Designing a minibinder against a Bacillaceae GRAM domain

The target is a GRAM domain-containing protein from Bacillaceae: MKETAVYDGLANVFKGKEAVGGKLYLTNDALIHKAHAANVQKEDVVIPLSEITGVTPKKSFMVLPNRLVVHTKDGQDFVFVVYKRDVWMEKLTNKLVVS

The starting design is a 94-residue helical minibinder: HMSPKELKKAADFVIEFIQFFSDLGVIFGQMILDAKKEGDKKKVKEVKKIVKLSLKLLILGLKLSESVIEQAPEKALIKRMAKKTERQYENLLN

Structure prediction before any mutation:
């Protein structure tokens, strides 16, 4: 995506049990995770907003309110770790309602 | 002398323990970035002190879990996750 992100921040995305570090970008039409160059898996995760059917919170170790689960139409879930998870929820939910 | 079930539960706990510190690492990383954008050198130093303490706790927890790690079928996964998380924290301190 060449469009400037509306909101961004550091984020892990889980691939199985392992976290892949990178940055999460919310654009007008997609949620994009770009892995840091040091990762063996350099594949971006691109989720069009039109494919998102829900966003739910999840706690790390039953304590940290920092995980965000993005549910998509094909039944695949993406688990992201972010700072200020509730801010991410608000911004993403607003884009899903307006889109 | 753990049963297979007990070992599985202990190994899962160690995996979650490492994931918790990796999650914290994201939070600390963003706090440092935000502080740098604001030119707040004191905040950067304060967060890095917390990062150093957290890294020591991670290392201590891994040492306490050494027997479980060495016996677990997930040994290679756990060691890879631990190294990745330690590197995450070392990068925060640079």
């Amino acid at each position: 995506m060449k469009e400037t992100a509306v909101y961004d921040g550091l984020a892990n995305v889980f691939k199985g049990k392992e976290a892949v570090g990178g940055k999460l970008y919310l654009t007008n039409d997609a949620l994009i995770h770009k892995a840091h160059a040091a990762n063996v898996q350099k594949e971006d995760v691109v989720i069009p907003l039109s494919e998102i059917t829900g966003v739910t919170p999840k706690k790390s170790f039953m304590v940290l309110p920092n995980r965000l689960v993005v549910h998509t139409k094909d039944g695949q879930d993406f688990v992201f770790v972010v700072y200020k998870r509730d801010v991410w929820m608000e911004k993403l939910t607003n884009k899903l309602v307006v889109s | 002398h753990m049963s297979p079930k007990e070992l599985k539960k202990a190994a899962d706990f160690v995996i979650e323990f490492i994931q918790f510190f990796s999650d914290l690492g994201v939070i600390f990383g963003q706090m440092i970035l935000d502080a740098k954008k604001e030119g707040d050198k004191k905040k950067v130093k304060e967060v890095k002190k917390i990062v150093k303490l957290s890294l020591k706790l991670l290392i201590l927890g891994l040492k306490l879990s050494e027997s479980v790690i060495e016996q677990a079928p997930e040994k290679a996964l756990i060691k890879r996750m631990a190294k990745k998380t330690e590197r995450q924290y070392e990068n925060l301190l640079n």

Helix 1 of the binder lies across the target's strands and neighboring loops. Binder F13, E16, F20 and L24 meet a greasy target loop at F61 and L64, while V26, I27, Q30, M31 and L33 cover the patch around target L10, V81 and Y83. In the middle, binder D23 forms a salt bridge with target R67, and Q19 and S22 add hydrogen bonds. Helix 3 reaches target E18 through L77, R80 and K84.

All structures and binding changes here are computed, not measured. Each candidate is made from the running best, initially the starting design. Residues belong to the binder unless marked as the target's.

1. L77->F + R80->V + K84->R. L77 rests against target E18, both basic residues form salt bridges with it, and K84 hydrogen-bonds to the backbone of target A19. If this candidate is tested, it should come out behind the running best. R84 keeps a salt bridge, but V80 loses touch, F77 shifts to target K17, and the backbone bonds from position 84 and Q19 disappear. The thinner polar network is a plausible cause.

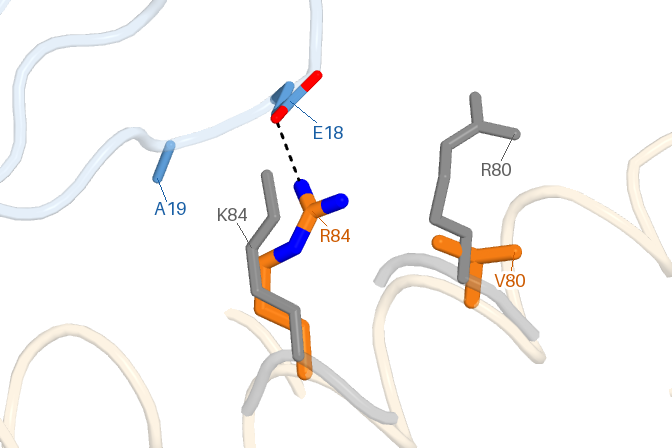
K84->R and R80->V beside target E18 and A19, with old side chains gray, new ones orange and target residues blue. The close-ups each come from a single predicted structure, whose polar contacts are dashed; the discussion ignores those that don't recur across predictions.

2. K42->E + L64->A. Both sit in helix 2, without lasting target contact. My read is a probable loss in predicted affinity. The replacements don't reach the target either, so contacts can't explain it. Shrinking the leucine might weaken the binder's own packing.

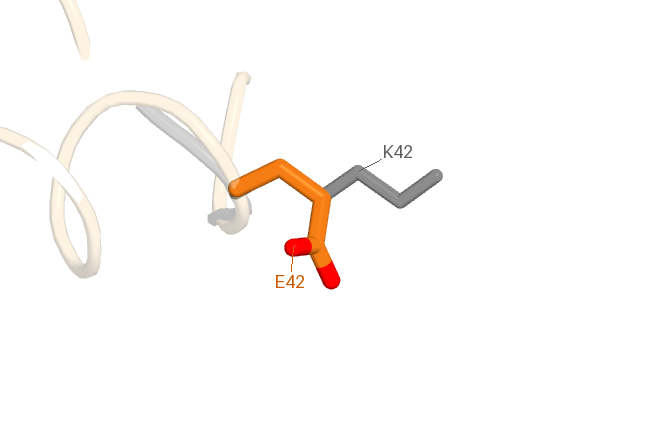
K42->E, with no target residue near enough to draw.

3. D23->W + I27->V. D23 pairs with target R67, hydrogen-bonds to target S60 and touches target N66 and V81; I27 lies against target N66 and Y83. The modeling suggests that these edits greatly loosen binding. The binder can no longer be placed reliably, so the new contacts are unknown. I suspect tryptophan is too bulky for this polar spot, besides removing the charge.

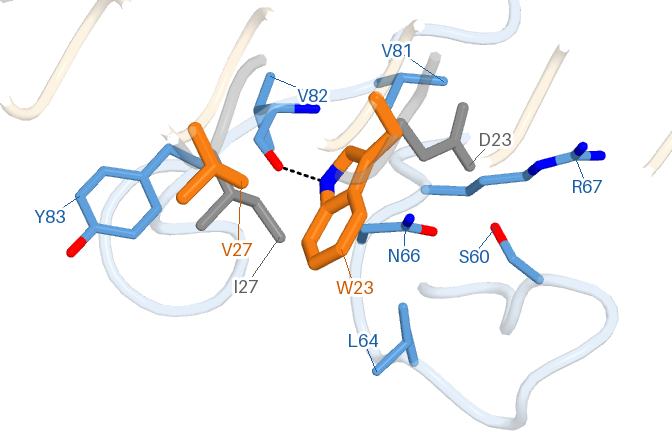
D23->W and I27->V among target S60, N66, R67, V81 and Y83.

4. F17->L + D23->Y + L77->R. F17 grazes target F61, D23 holds the central salt bridge, and L77 touches target E18. This candidate is expected to bind far less avidly than the running best. Again there is no trustworthy pose. An aromatic at 23 is the common thread with candidate 3, though neither tests it alone.

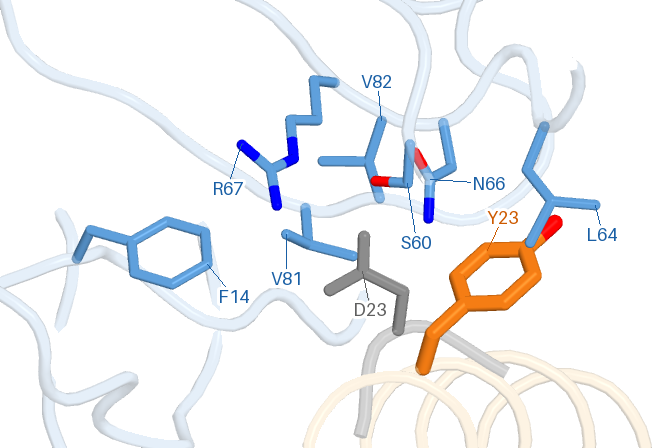
D23->Y near target S60, N66, R67 and V81.

5. I15->V + L24->M. I15 leans on target K17, and L24 on target L64. Should the binder carry these edits, its predicted affinity holds about steady. Both contacts survive, and E74 picks up a salt bridge with target K17. These similar hydrophobic side chains seem to do the same job, and the running best stays.

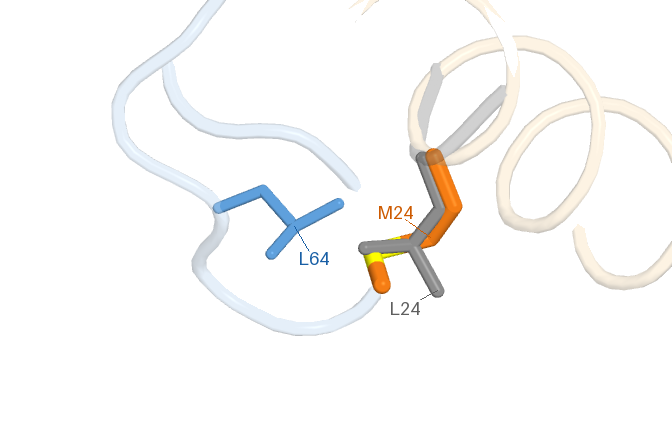
L24->M next to target L64.

6. F20->Y + M81->Y. F20 sits against target F61 and L64, while M81 only brushes target K17 and E18. Carrying these, the binder is predicted to attach about as firmly, so they aren't kept. Y20 trades target F61 for M62, and Y81 hydrogen-bonds to the backbone of target A19. D12 gains a salt bridge with target K17, but D23 lets go of target S60 and N66, so gains and losses may cancel.

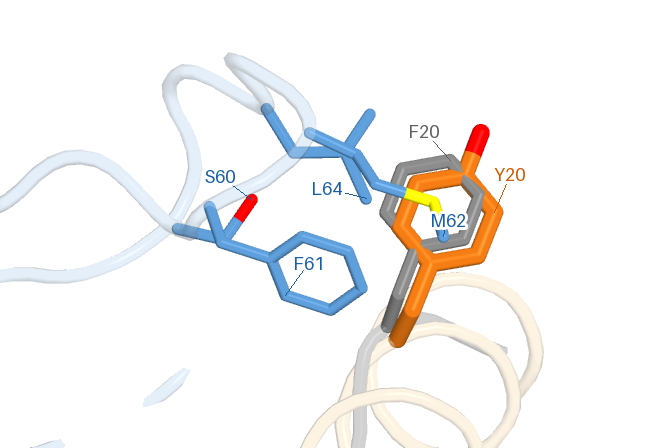
F20->Y beside target S60, F61, M62 and L64.

7. F20->I + L77->H. F20 contacts the target's greasy loop, and L77 its E18. In a test, I'd expect this to trail the running best. I20 keeps the same partners, but H77 moves to target K17, which loses its contacts with I15 and Q19. F77 came with the same pattern in candidate 1, so a ring at 77 may disturb this corner.

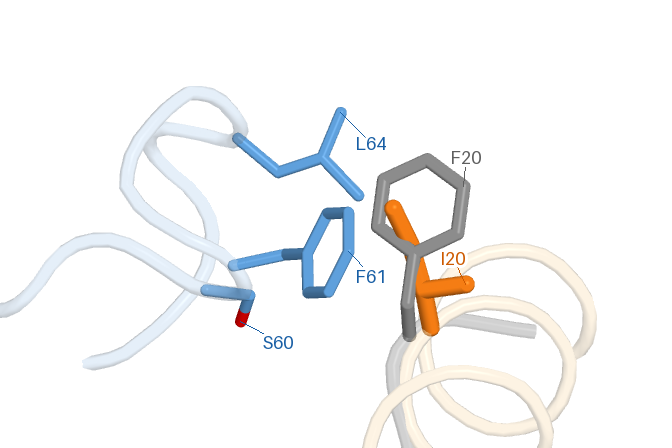
F20->I beside target S60, F61 and L64.

8. K49->E + P73->K + Y89->H. These sit in helix 2, a loop and helix 3 respectively, none in steady contact with the target. My read here is a probable gain in predicted affinity, making this the new running best. The new residues also stay off the target, so contacts offer no explanation. An effect on the binder's fold is possible, but no single edit can take the credit.

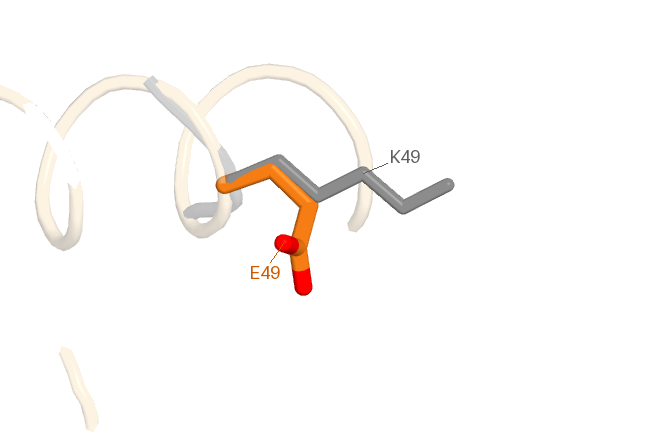
K49->E, with no target residue within drawing range.

9. D12->E + I15->M + E16->V. D12 skims target K17, I15 rests on it, and E16 touches target F61. The modeled complex points to looser binding than the running best. V16 still reaches target F61, but neither E12 nor M15 holds target K17. Losing that contact may be the cost; valine at 15 had preserved it.

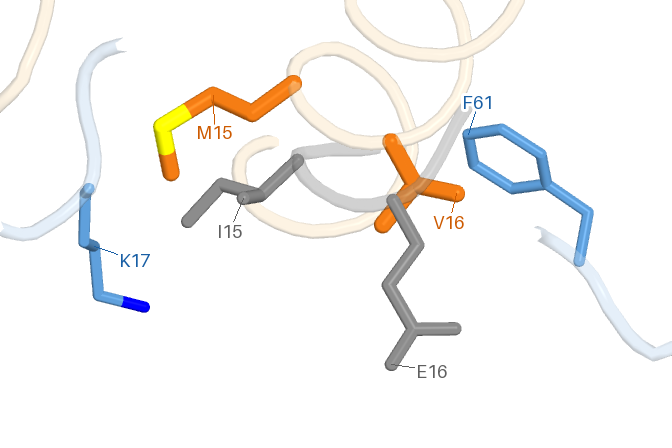
E16->V and I15->M with target K17 and F61.

10. F17->Y + Q19->N. F17 lightly touches target F61; Q19 lies on target F14 and hydrogen-bonds to the backbone of target K17. The edited binder is expected to bind less avidly. N19 keeps these interactions, while Y17 makes none and D23 loses some contact with target S60. Such small shifts don't clearly explain the result.

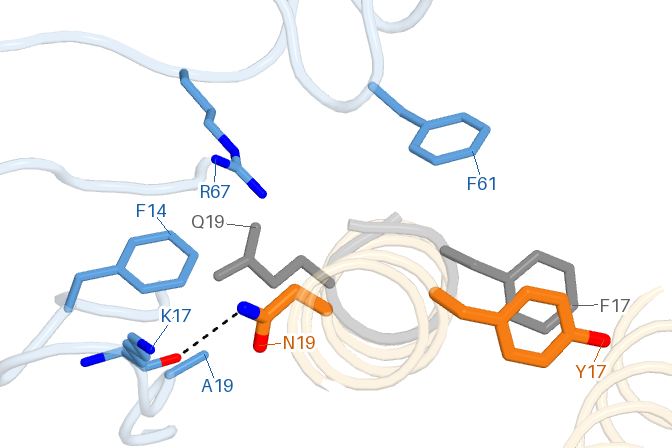
Q19->N and F17->Y near target F14, K17 and F61.

11. S22->K + D34->L + R80->K. S22 hydrogen-bonds to target N12, D34 just reaches target Y83, and R80 pairs with target E18. With these edits, predicted affinity falls sharply, and no dependable binding pose emerges. A long lysine may not fit where serine did, though the other edits could contribute.

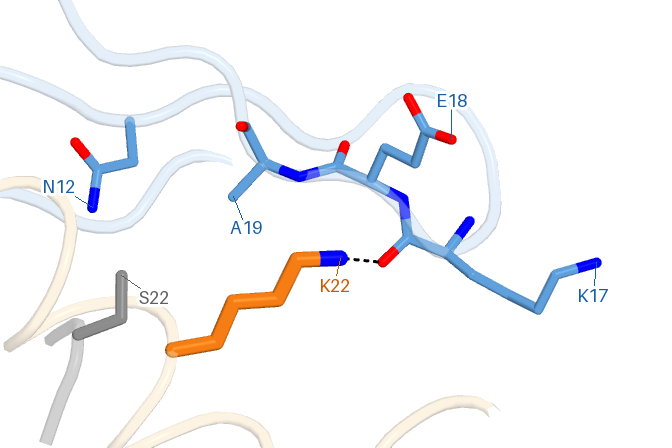
S22->K near target N12, K17, E18 and A19.

12. F13->M + E16->A + F20->L. All the old residues touch target F61, and F20 also meets target L64. This binder is modeled to attach about as firmly, leaving the running best unchanged. M13 loses contact and D23 drops a hydrogen bond to target N66, but A16 and L20 keep their partners. The aromatic rings at 13 and 20 appear dispensable.

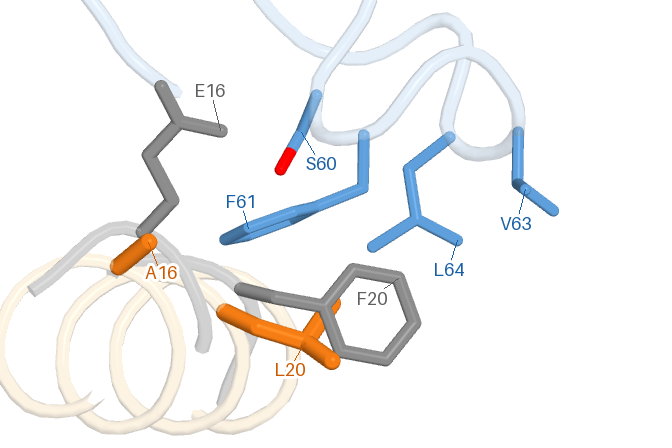
F20->L and E16->A along target S60, F61, V63 and L64.

13. D12->E + D23->N + D34->E. D12 and D34 make glancing contact with target K17 and Y83, while D23 bonds to target S60, N66 and R67. If tested, this is predicted to finish behind the running best. E12 has no partner, though E34 touches target Y83 and gains a salt bridge with target K84. N23 gives up the aspartate's bonds and turns to target N12 and F14. Since asparagine is nearly the same size, the charge at 23 probably matters, although D12->E was also in losing candidate 9.

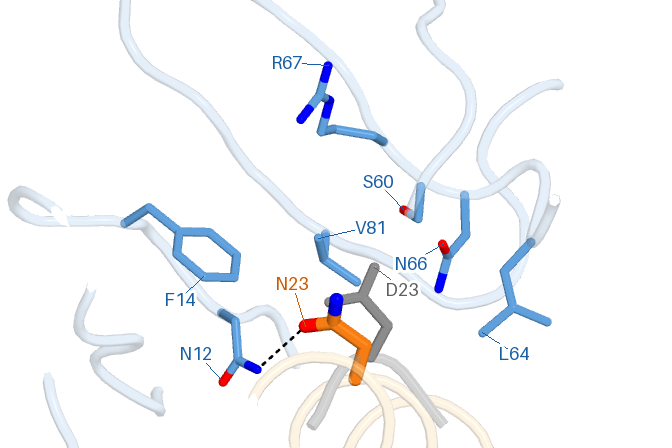
D23->N among target N12, F14, S60, N66, R67 and V81.

14. F20->D + L77->M. F20 lies against target F61 and L64, and L77 now touches target K17 and E18. I read this as a probable gain in predicted affinity, and it becomes the running best. D20 forms a salt bridge with target R67 and hydrogen-bonds to target S60, which D23 releases, and to the backbone of target F61 and M62. M77 keeps the leucine's partners, and E74 pairs with target K17. The likely lesson is that a greasy loop still offers backbone NH groups, which a carboxylate can satisfy and a phenyl ring cannot. The two edits aren't separated, however.

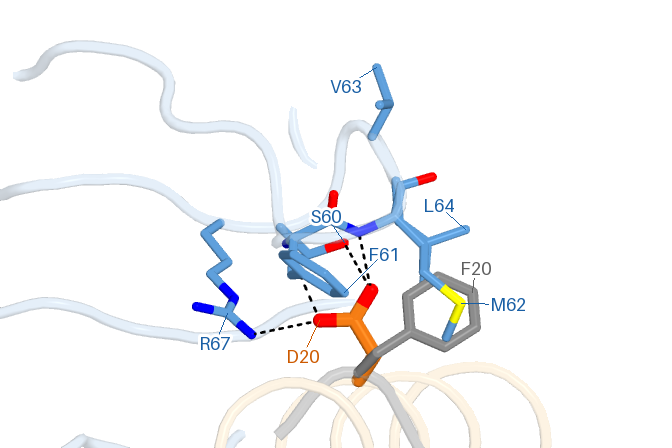
F20->D beside target S60, F61, M62 and R67.

15. D20->F + M77->A. D20 ties the target's loop to its R67, and M77 rests on target K17 and E18. The model suggests looser binding than the running best. F20 returns to nonpolar contact with target F61 and L64, D23 regains its bond to target S60, and A77 hardly reaches target E18. Both the lost polar network and the shorter side chain at 77 could contribute.

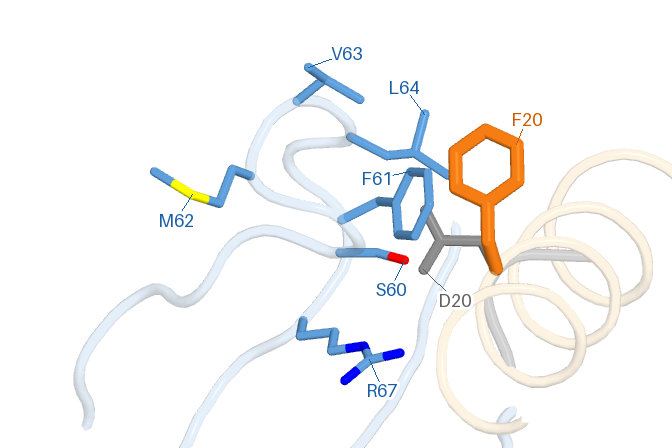
D20->F beside target S60, F61, L64 and R67.

16. Q19->D + D20->F. Q19 touches target F14 and bonds to the backbone of target K17, next to the D20 network. This binder should, by prediction, bind far less avidly. F20 again offers only nonpolar contact. D19 stays on target F14 but loses the backbone bond, and I15 and E74 also release target K17. Moving the acid along by one position apparently can't replace it, and may undo a neighboring anchor.

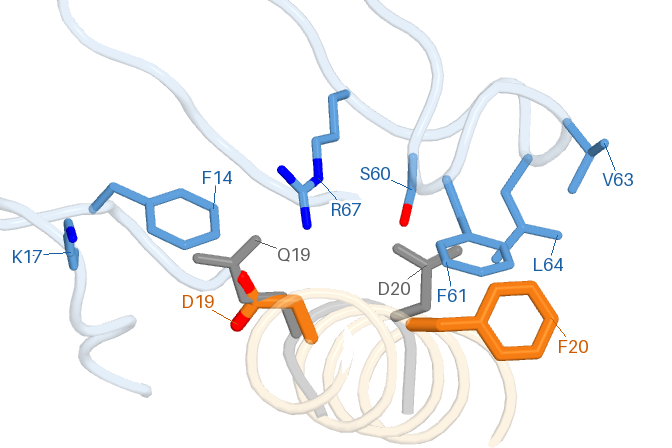
D20->F and Q19->D with target F14, K17, S60, F61 and R67.

17. I15->A + D20->M. I15 leans on target K17, and D20 bonds to the target's loop and R67. Should the binder carry these, its predicted affinity drops steeply. A15 makes no steady contact, M20 touches only target M62, and Q19 loses its backbone bond. As in candidate 16, weakening the hold on both the loop and target K17 probably compounds the damage.

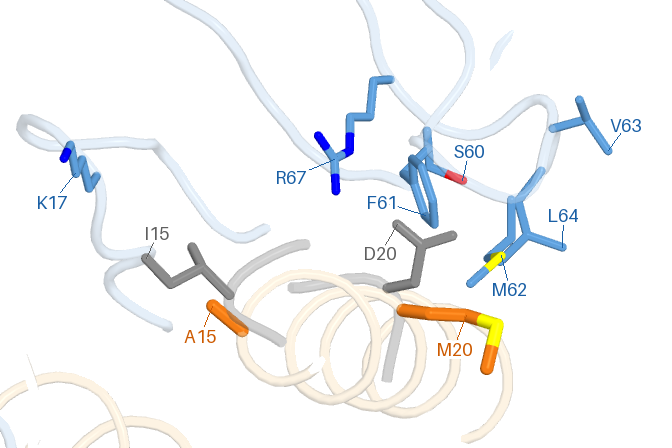
D20->M and I15->A with target K17, S60, F61, M62 and R67.

The overall best is candidate 14, carrying K49->E + P73->K + Y89->H + F20->D + L77->M. It has a confidently modeled interface and is predicted to bind far better than the start: HMSPKELKKAADFVIEFIQDFSDLGVIFGQMILDAKKEGDKKKVKEVKEIVKLSLKLLILGLKLSESVIEQAKEKAMIKRMAKKTERQHENLLN

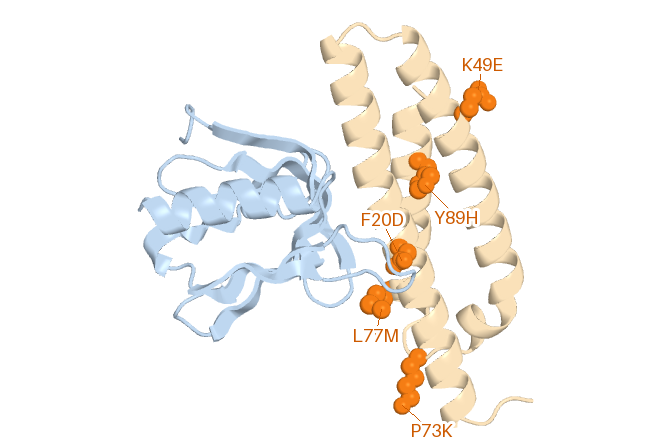
The final complex, with the target pale blue, the binder pale orange and side chains changed from the start as orange spheres.

So what does this target want? Allowing that every candidate combined edits, the predictions favor aspartates at binder positions 20 and 23, both paired with target R67, with D20 also bonding to the target's loop backbone. Around target K17 and E18, they favor isoleucine or valine at 15, glutamine at 19, methionine or leucine at 77, and R80 and K84 left in place. Serine at 22 suits target N12, and leucine or methionine at 24 suits target L64. V26, I27, Q30, M31 and L33 cover the patch around target L10 and Y83 in both the first and final designs, but were hardly explored.

The predictions argue against aromatic or neutral replacements at 23, giving up the acid at 20, rings at 77, a long side chain at 22, and edits that release target K17. Positions off the interface also shifted the predictions in both directions, so they shouldn't be treated as free to change.